The target is a PorT family protein from a Bacteroidota bacterium.

Target sequence: MKNTFIILAFVSASIVSHAQTNNDIIPPQPIEQSKFSIGVKGAFGHSFLMPYSEPAFMPSWDAGISTIFSPYEHLGFGIDATYSGEGVKFVTPEYTSVTHLNYVRVPVKVIYFFRHYDKDFRPKVAIGPTIGFLTNKGENAGYNKFDFGANASLGFNYRLLRAVWLNADASYYQGFTDVYKSNNEKDLNGNVRLNLGLSFGF

Starting minibinder sequence: DRLRELVQRLRQPGLSPQERQELEQEIEHEIRQRLRPRSKQKLEQQAKQQEAAGLPSPAAAFSYFHNLFALSLLQ

Predicted complex (target, then binder):
């Protein structure tokens, strides 16, 4: 609780400081690259298991914190921490099976921005590994706690203020590890999502 | 059949929450066992059809290579 207020206060103070600088009547200064940024993100989409074709729509969501380290003009490295609602839905004539798999996920990303950081609109692509830890084992005793896979996304960042960015992307996650504890055949997590976020640079 | 039997047991009154959860997991397992061979076969057939069609667009090419990637992960 208190840590959330401290983070929000810090972000608010940063915004006010930049706004005061921008209120000067001085001519425009070059935009300097923010080497580090932190923000919040949310997403909604569809979750499934591979190899199953034609699954029913299964709502998927996540929310969390995103960080980006940008040591280069077009290349950045991101680490997120999110709480992710996933699962799968099967519809048969006899029964509708709905399984909810909730994870704490840590996506790690290499991010390429197609335009220089002084531009207001920066298309981007990202790829990297993601780990996950199942949080609702009590409902899903037959499922593995650990999940590992890869993420890929494409989208853009749009500058709202000098160091404040709107983040938008479409993302795909492909699991590489079997979600179920015992059988000869792999079932792999997958999801597709639309993501929106707000990030603050330093 | 086994799926119908399990569903009928699930609908009976007096199940504890634990018993209900165990039955739901067993039903899920039965459904997966029925669907998995058909789903894998459909992926293989789709990839063969895409290969025969010669990949007429960038979207068709992406779908084909994604299907090959999915099949390799399932090995």

All structures and changes in binding described here are computed predictions, not laboratory measurements.

## Mutant 1: Arg32→Asp and Arg34→Phe

In the binder's second helix, Arg32 lies against the target's Tyr52, Phe90 and Tyr180 and forms a salt bridge with its Asp187, while Arg34 grazes target Glu94. Our model suggests that replacing both greatly hinders recognition of the target, so the starting sequence remains the working design. No reliable complex emerges. Aspartate may repel Asp187, but the two replacements cannot be judged separately.

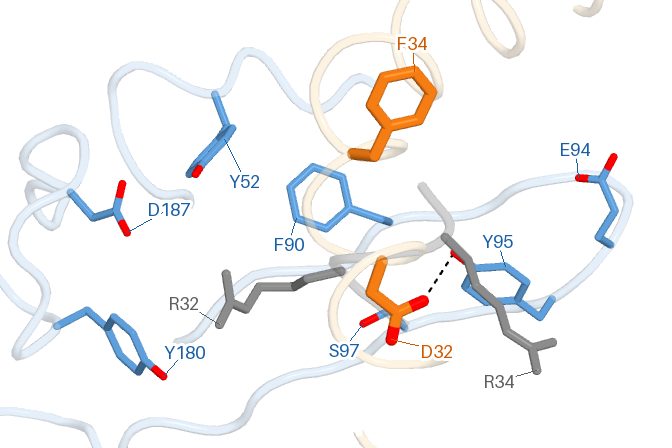
Arg32→Asp and Arg34→Phe near target Tyr52, Phe90, Glu94, Tyr180 and Asp187, with old side chains gray, new ones orange and target residues blue. Here and below, any dashes link polar atoms that lie close in one sampled model; the text counts only contacts that most of the models share.

## Mutant 2: Gln21→Arg and Leu74→Ala

Binder Gln21 hydrogen-bonds to the target's Gly138 backbone and touches its Glu139. Leu74, in the binder's third helix, meets target Met50, Pro51 and Leu188. The predicted binding outlook is likely neutral, and neither replacement is kept. Arg21 only brushes Glu139, while Ala74 loses Met50 but gains a backbone hydrogen bond with target Lys186, so losses and gains may balance.

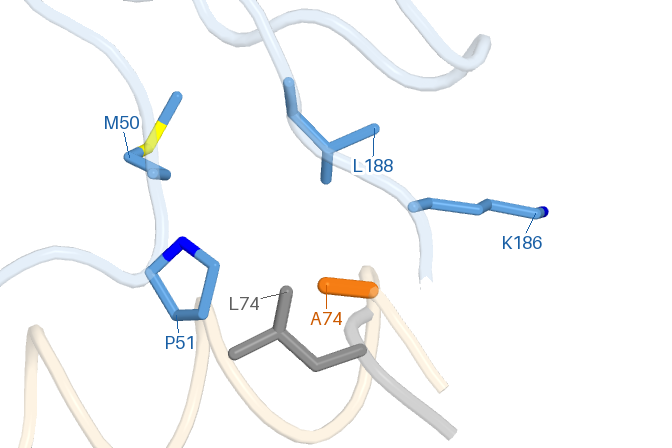
Leu74→Ala beside target Met50, Pro51, Lys186 and Leu188.

## Mutant 3: Asp1→Ser and Arg36→His

Binder Asp1 sits near the like-charged target Glu94. Binder Arg36 rests on the target's Pro51 and Tyr52, forms salt bridges with its Glu185 and Asp187, and hydrogen-bonds to its Lys186 backbone. As far as predicted binding goes, the pair is detrimental and is set aside. The binder shifts, and His36 keeps the packing without the salt bridges or backbone bond. That loss probably outweighs any relief of repulsion at position 1.

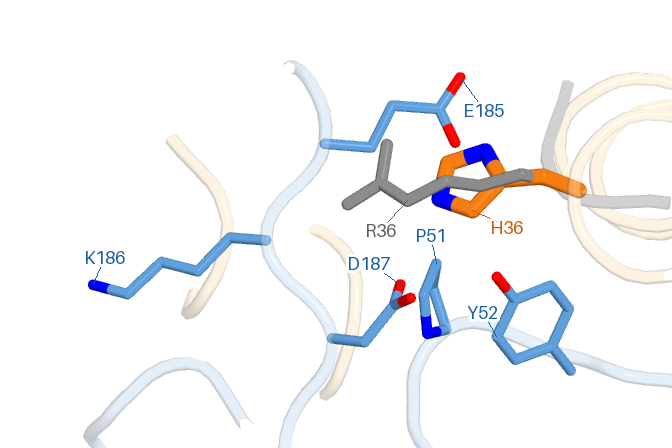
Arg36→His with target Pro51, Tyr52, Glu185, Lys186 and Asp187.

## Mutant 4: Arg36→Asn

Here binder Arg36, the partner of target Glu185 and Asp187, is replaced alone. Binding is expected to fall steeply relative to the working design, and arginine stays. The model cannot place this binder with confidence. Short, neutral asparagine presumably lacks the reach and charge that the acidic loop favors.

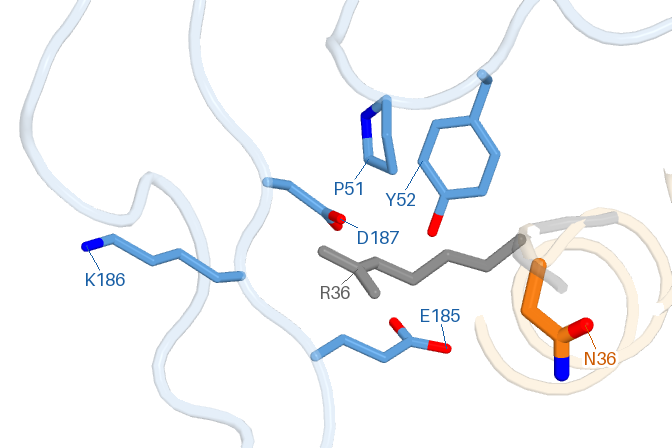
Arg36→Asn near target Tyr52, Glu185 and Asp187.

## Mutant 5: Glu28→Arg

Glu28, in the binder's second helix, hydrogen-bonds to target Tyr143. Our model suggests that Glu28→Arg greatly enhances recognition, and this mutant becomes the working design. Arg28 reaches a target strand, bonding to the Val98 backbone and lying against Thr99. Binder Arg32 also gains a hydrogen bond to target Tyr180. A likely reason is that arginine is long and can donate hydrogen bonds to a backbone carbonyl, which a carboxylate cannot.

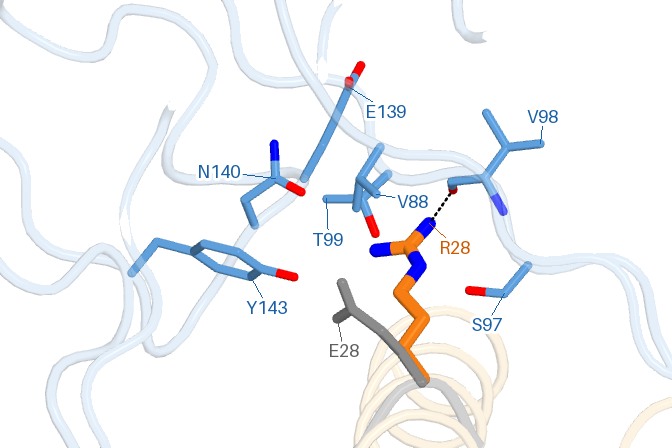
Glu28→Arg with target Val98, Thr99 and Tyr143.

## Mutant 6: Arg28→Leu

Leucine replaces the binder arginine that engages target Val98 and Thr99. The predicted binding outlook is likely negative, so Arg28 is retained. Leu28 settles against target Phe90, but its side chain cannot form hydrogen bonds. Nonpolar contact appears to be a poorer use of this position.

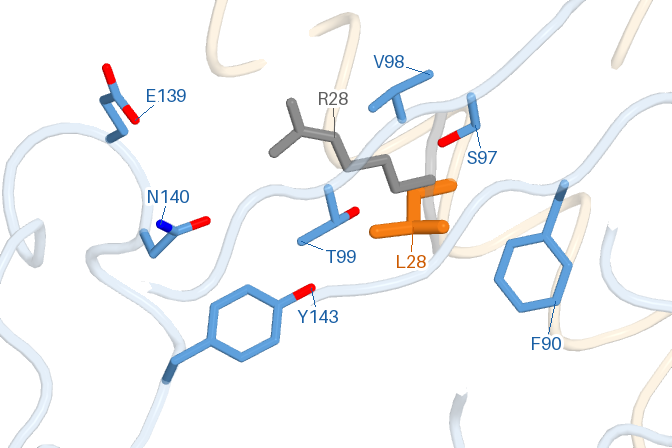
Arg28→Leu with target Phe90, Val98 and Thr99.

## Mutant 7: Arg32→Ile

Binder Arg32 now touches the target's Tyr52, hydrogen-bonds to its Tyr180 and pairs with its Asp187. For modelled binding, Arg32→Ile is strongly detrimental and is discarded. Ile32 keeps only Tyr52, and binder Arg28 loses its bond to target Val98. The site seems to need both parts of arginine: the aliphatic stem for packing and the charged tip for polar partners.

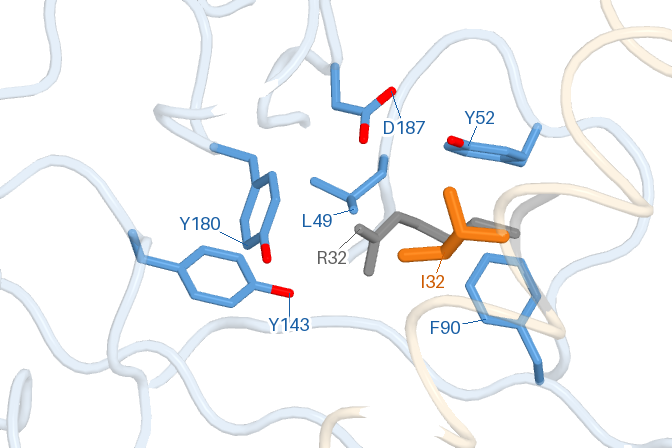
Arg32→Ile among target Tyr52, Phe90, Tyr180 and Asp187.

## Mutant 8: Arg34→His and Ser39→Trp

In the working design, Arg34 forms a salt bridge with target Glu94, and Ser39 touches target Tyr52 and hydrogen-bonds to target Ser53. With both replaced, binding is expected to decrease sharply, and neither is kept. His34 has no stable partner, Trp39 meets target Pro51 and Ser53, and the binder shifts, losing its bonds to target Val98 and Tyr180. The bulky indole, the missing salt bridge or both may be responsible.

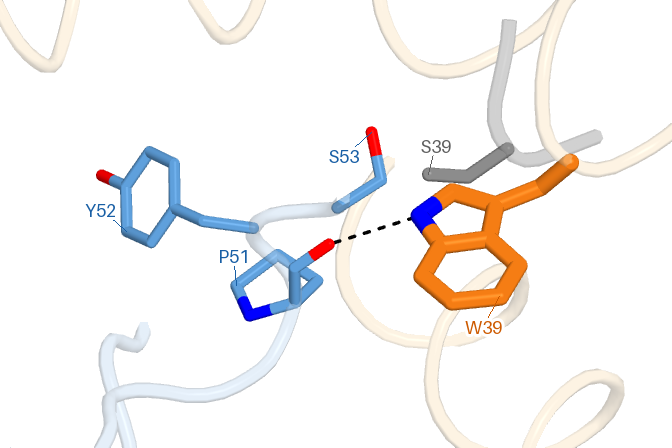
Ser39→Trp near target Pro51, Tyr52 and Ser53, with the old binder overlaid on the new pose.

## Mutant 9: Arg38→Thr

Binder Arg38 makes only marginal contact with target Glu54. Our model suggests that Arg38→Thr severely hinders recognition, so arginine stays. Thr38 has no lasting target contact, and neighboring Ser39 loses its hold on target Tyr52 and the Ser53 backbone. The old contact does not explain so large an effect. Lost long-range attraction or threonine's poor fit in helices may contribute.

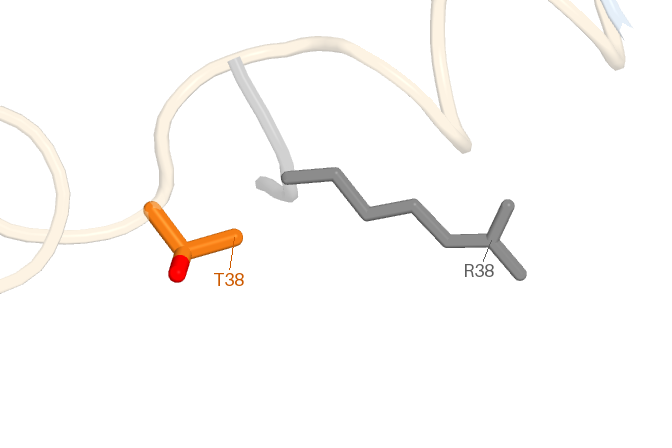
Arg38→Thr, with the old binder overlaid on the new pose.

## Mutant 10: Ile27→Leu and Arg32→Phe

Binder Ile27 rests on target Tyr95, while binder Arg32 engages target Tyr52, Tyr180 and Asp187. The predicted binding outlook is strongly negative, and the pair is dropped. Leu27 scarcely reaches Tyr95. Phe32 finds target Leu49, Tyr52, Val88 and Phe90 but gives up the polar bonds. As with isoleucine, hydrophobic packing seems not to substitute for arginine, although Leu27 may share the cost.

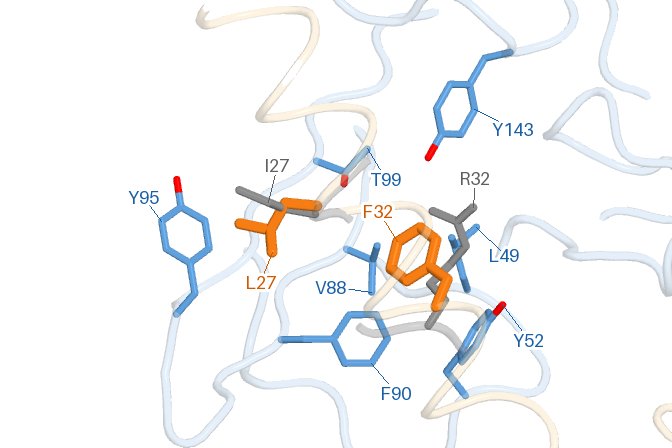
Arg32→Phe and Ile27→Leu with target Leu49, Tyr52, Val88, Phe90 and Tyr95.

## Mutant 11: Gln25→Phe

Gln25, in the binder's second helix, skims the target loop at Glu139, Asn140 and Ala141. As far as predicted binding goes, Gln25→Phe is beneficial, and it joins the working design. Phe25 lies against target Gly142 and Tyr143, though binder Arg36 loses its salt bridge to target Glu185. Glycine leaves the backbone exposed, and beside a tyrosine this probably makes a good surface for a flat ring.

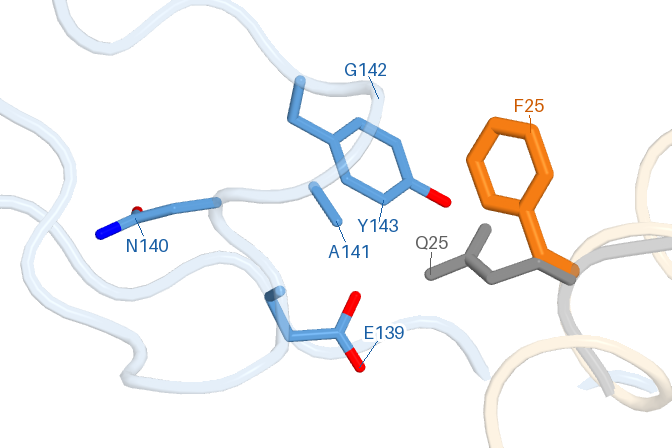
Gln25→Phe beside target residues Glu139 through Tyr143.

## Mutant 12: Leu35→Gln and Leu43→Ala

Binder Leu35 nestles against target Tyr52 and Phe90, whereas binder Leu43 just reaches target Pro51. Binding is expected to drop far below that of the working design, so both leucines remain. No dependable bound arrangement is found. Placing a polar amide against aromatic rings is the likelier cause, but this mutant does not isolate it.

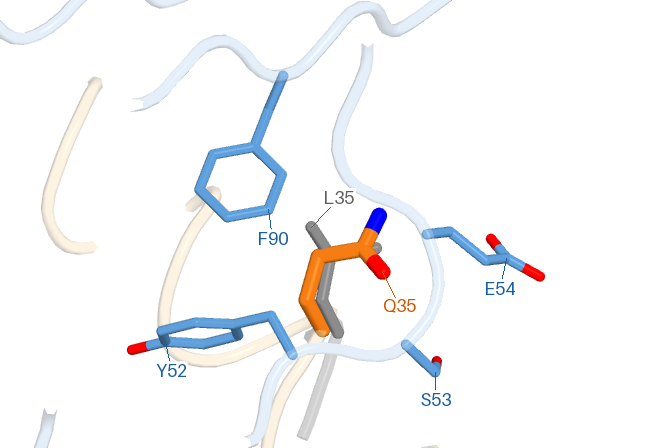
Leu35→Gln near target Tyr52, Ser53, Glu54 and Phe90.

## Mutant 13: Glu24→Ala

Binder Glu24 lightly touches target Tyr95. Our model suggests that Glu24→Ala has little effect on recognition, and it is not adopted. Ala24 makes no persistent target contact, consistent with a peripheral position.

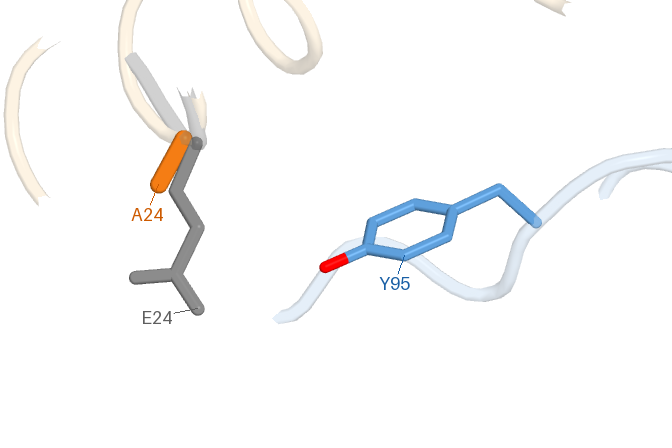
Glu24→Ala near target Tyr95.

## Mutant 14: Phe25→Trp and Phe69→Tyr

Binder Phe25 covers target Gly142 and Tyr143, and Phe69 in the binder's third helix touches target Met50, Gln174, Phe176 and Leu188. The predicted binding outlook is likely positive, and both replacements enter the working design. Trp25 extends to target Tyr180, while Tyr69 keeps Met50 and Leu188. Binder Arg36 also regains bonds to target Glu185 and Lys186. The larger ring may help, but neither replacement can take the credit alone.

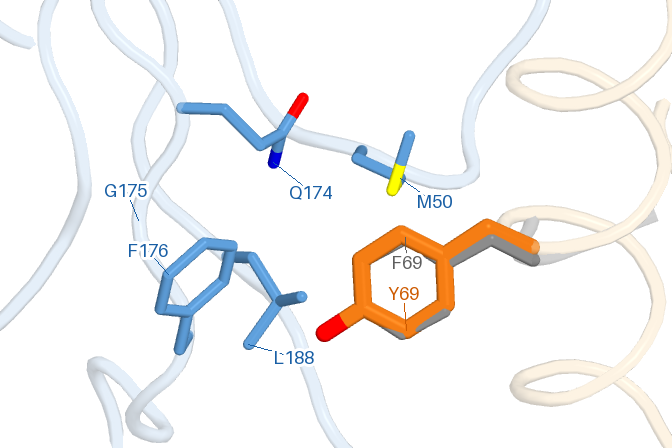
Phe69→Tyr with target Met50, Gln174, Phe176 and Leu188.

## Mutant 15: Ser39→Ala

Binder Ser39 touches target Tyr52 and bonds to both the backbone and side chain of target Ser53. In terms of computed binding, Ser39→Ala is neutral, and serine stays. Ala39 only grazes this loop. The hydroxyl thus appears dispensable, provided perhaps that the residue remains small.

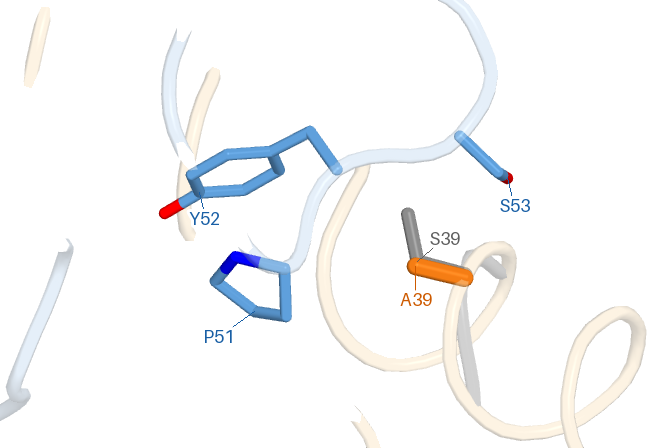
Ser39→Ala beside target Pro51, Tyr52 and Ser53.

## Mutant 16: Trp25→Phe and Gln33→Met

Binder Trp25 contacts target Gly142, Tyr143 and Tyr180, and binder Gln33 hydrogen-bonds to target Glu185. Binding is expected to stay about level with the working design, which is retained. Phe25 reaches the same residues, and Met33 leans against Glu185. Either ring may therefore serve at position 25, unless the two replacements offset each other.

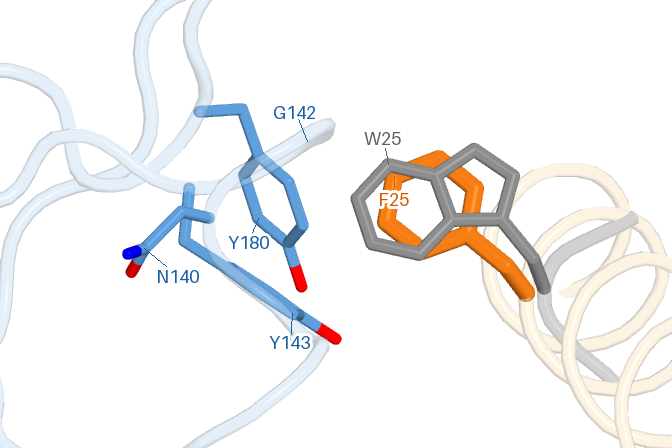
Trp25→Phe with target Asn140, Gly142, Tyr143 and Tyr180.

## Mutant 17: Glu24→Gln and Arg36→Asn

Binder Glu24 brushes target Tyr95, while binder Arg36 bonds to target Tyr52, Glu185, Lys186 and Asp187. Our model suggests that this pair greatly hinders recognition, and it is rejected. Gln24 remains marginal, and Asn36 makes only a hydrogen bond to Glu185. Since Arg36→Asn alone is also very damaging in mutant 4, it probably accounts for the loss.

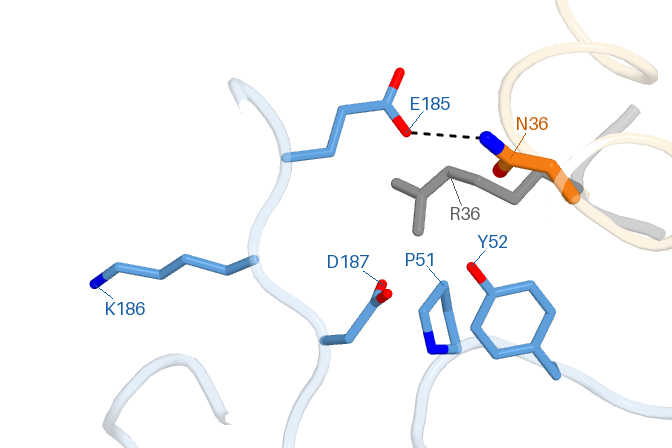
Arg36→Asn with target Pro51, Tyr52, Glu185, Lys186 and Asp187.

## What the target favors

The best design carries Gln25→Trp, Glu28→Arg and Phe69→Tyr. It is predicted to bind far better than the starting design, with a confidently modelled interface.

Final sequence: DRLRELVQRLRQPGLSPQERQELEWEIRHEIRQRLRPRSKQKLEQQAKQQEAAGLPSPAAAFSYFHNLYALSLLQ

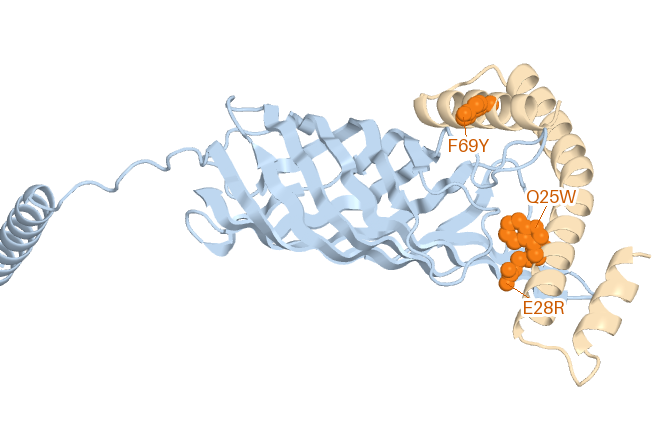
The final complex, with the target pale blue, the binder pale orange and side chains that differ from the start as orange spheres.

The predictions favor a second helix that presents arginines at specific places: position 28 for the target's Val98 backbone, 32 for its Tyr180 and Asp187, and 36 for its Glu185 and Asp187. They also favor keeping binder Arg38, which pairs with target Glu54 in the final model. An aromatic ring suits position 25, over target Gly142 and Tyr143, and position 35 probably needs a hydrophobic side chain against target Tyr52 and Phe90.

The binder's first helix adds nonpolar contact with target Tyr95, and its third covers target Met50, Pro51 and Leu188, though these regions are less well tested. Binder positions 24 and 39 tolerate alanine. The predictions argue against shorter or uncharged substitutes for the key arginines, even ones that add hydrophobic contact. More tentatively, because the evidence comes from paired replacements, they disfavor a polar residue at 35, a bulky one at 39 and the loss of Arg34.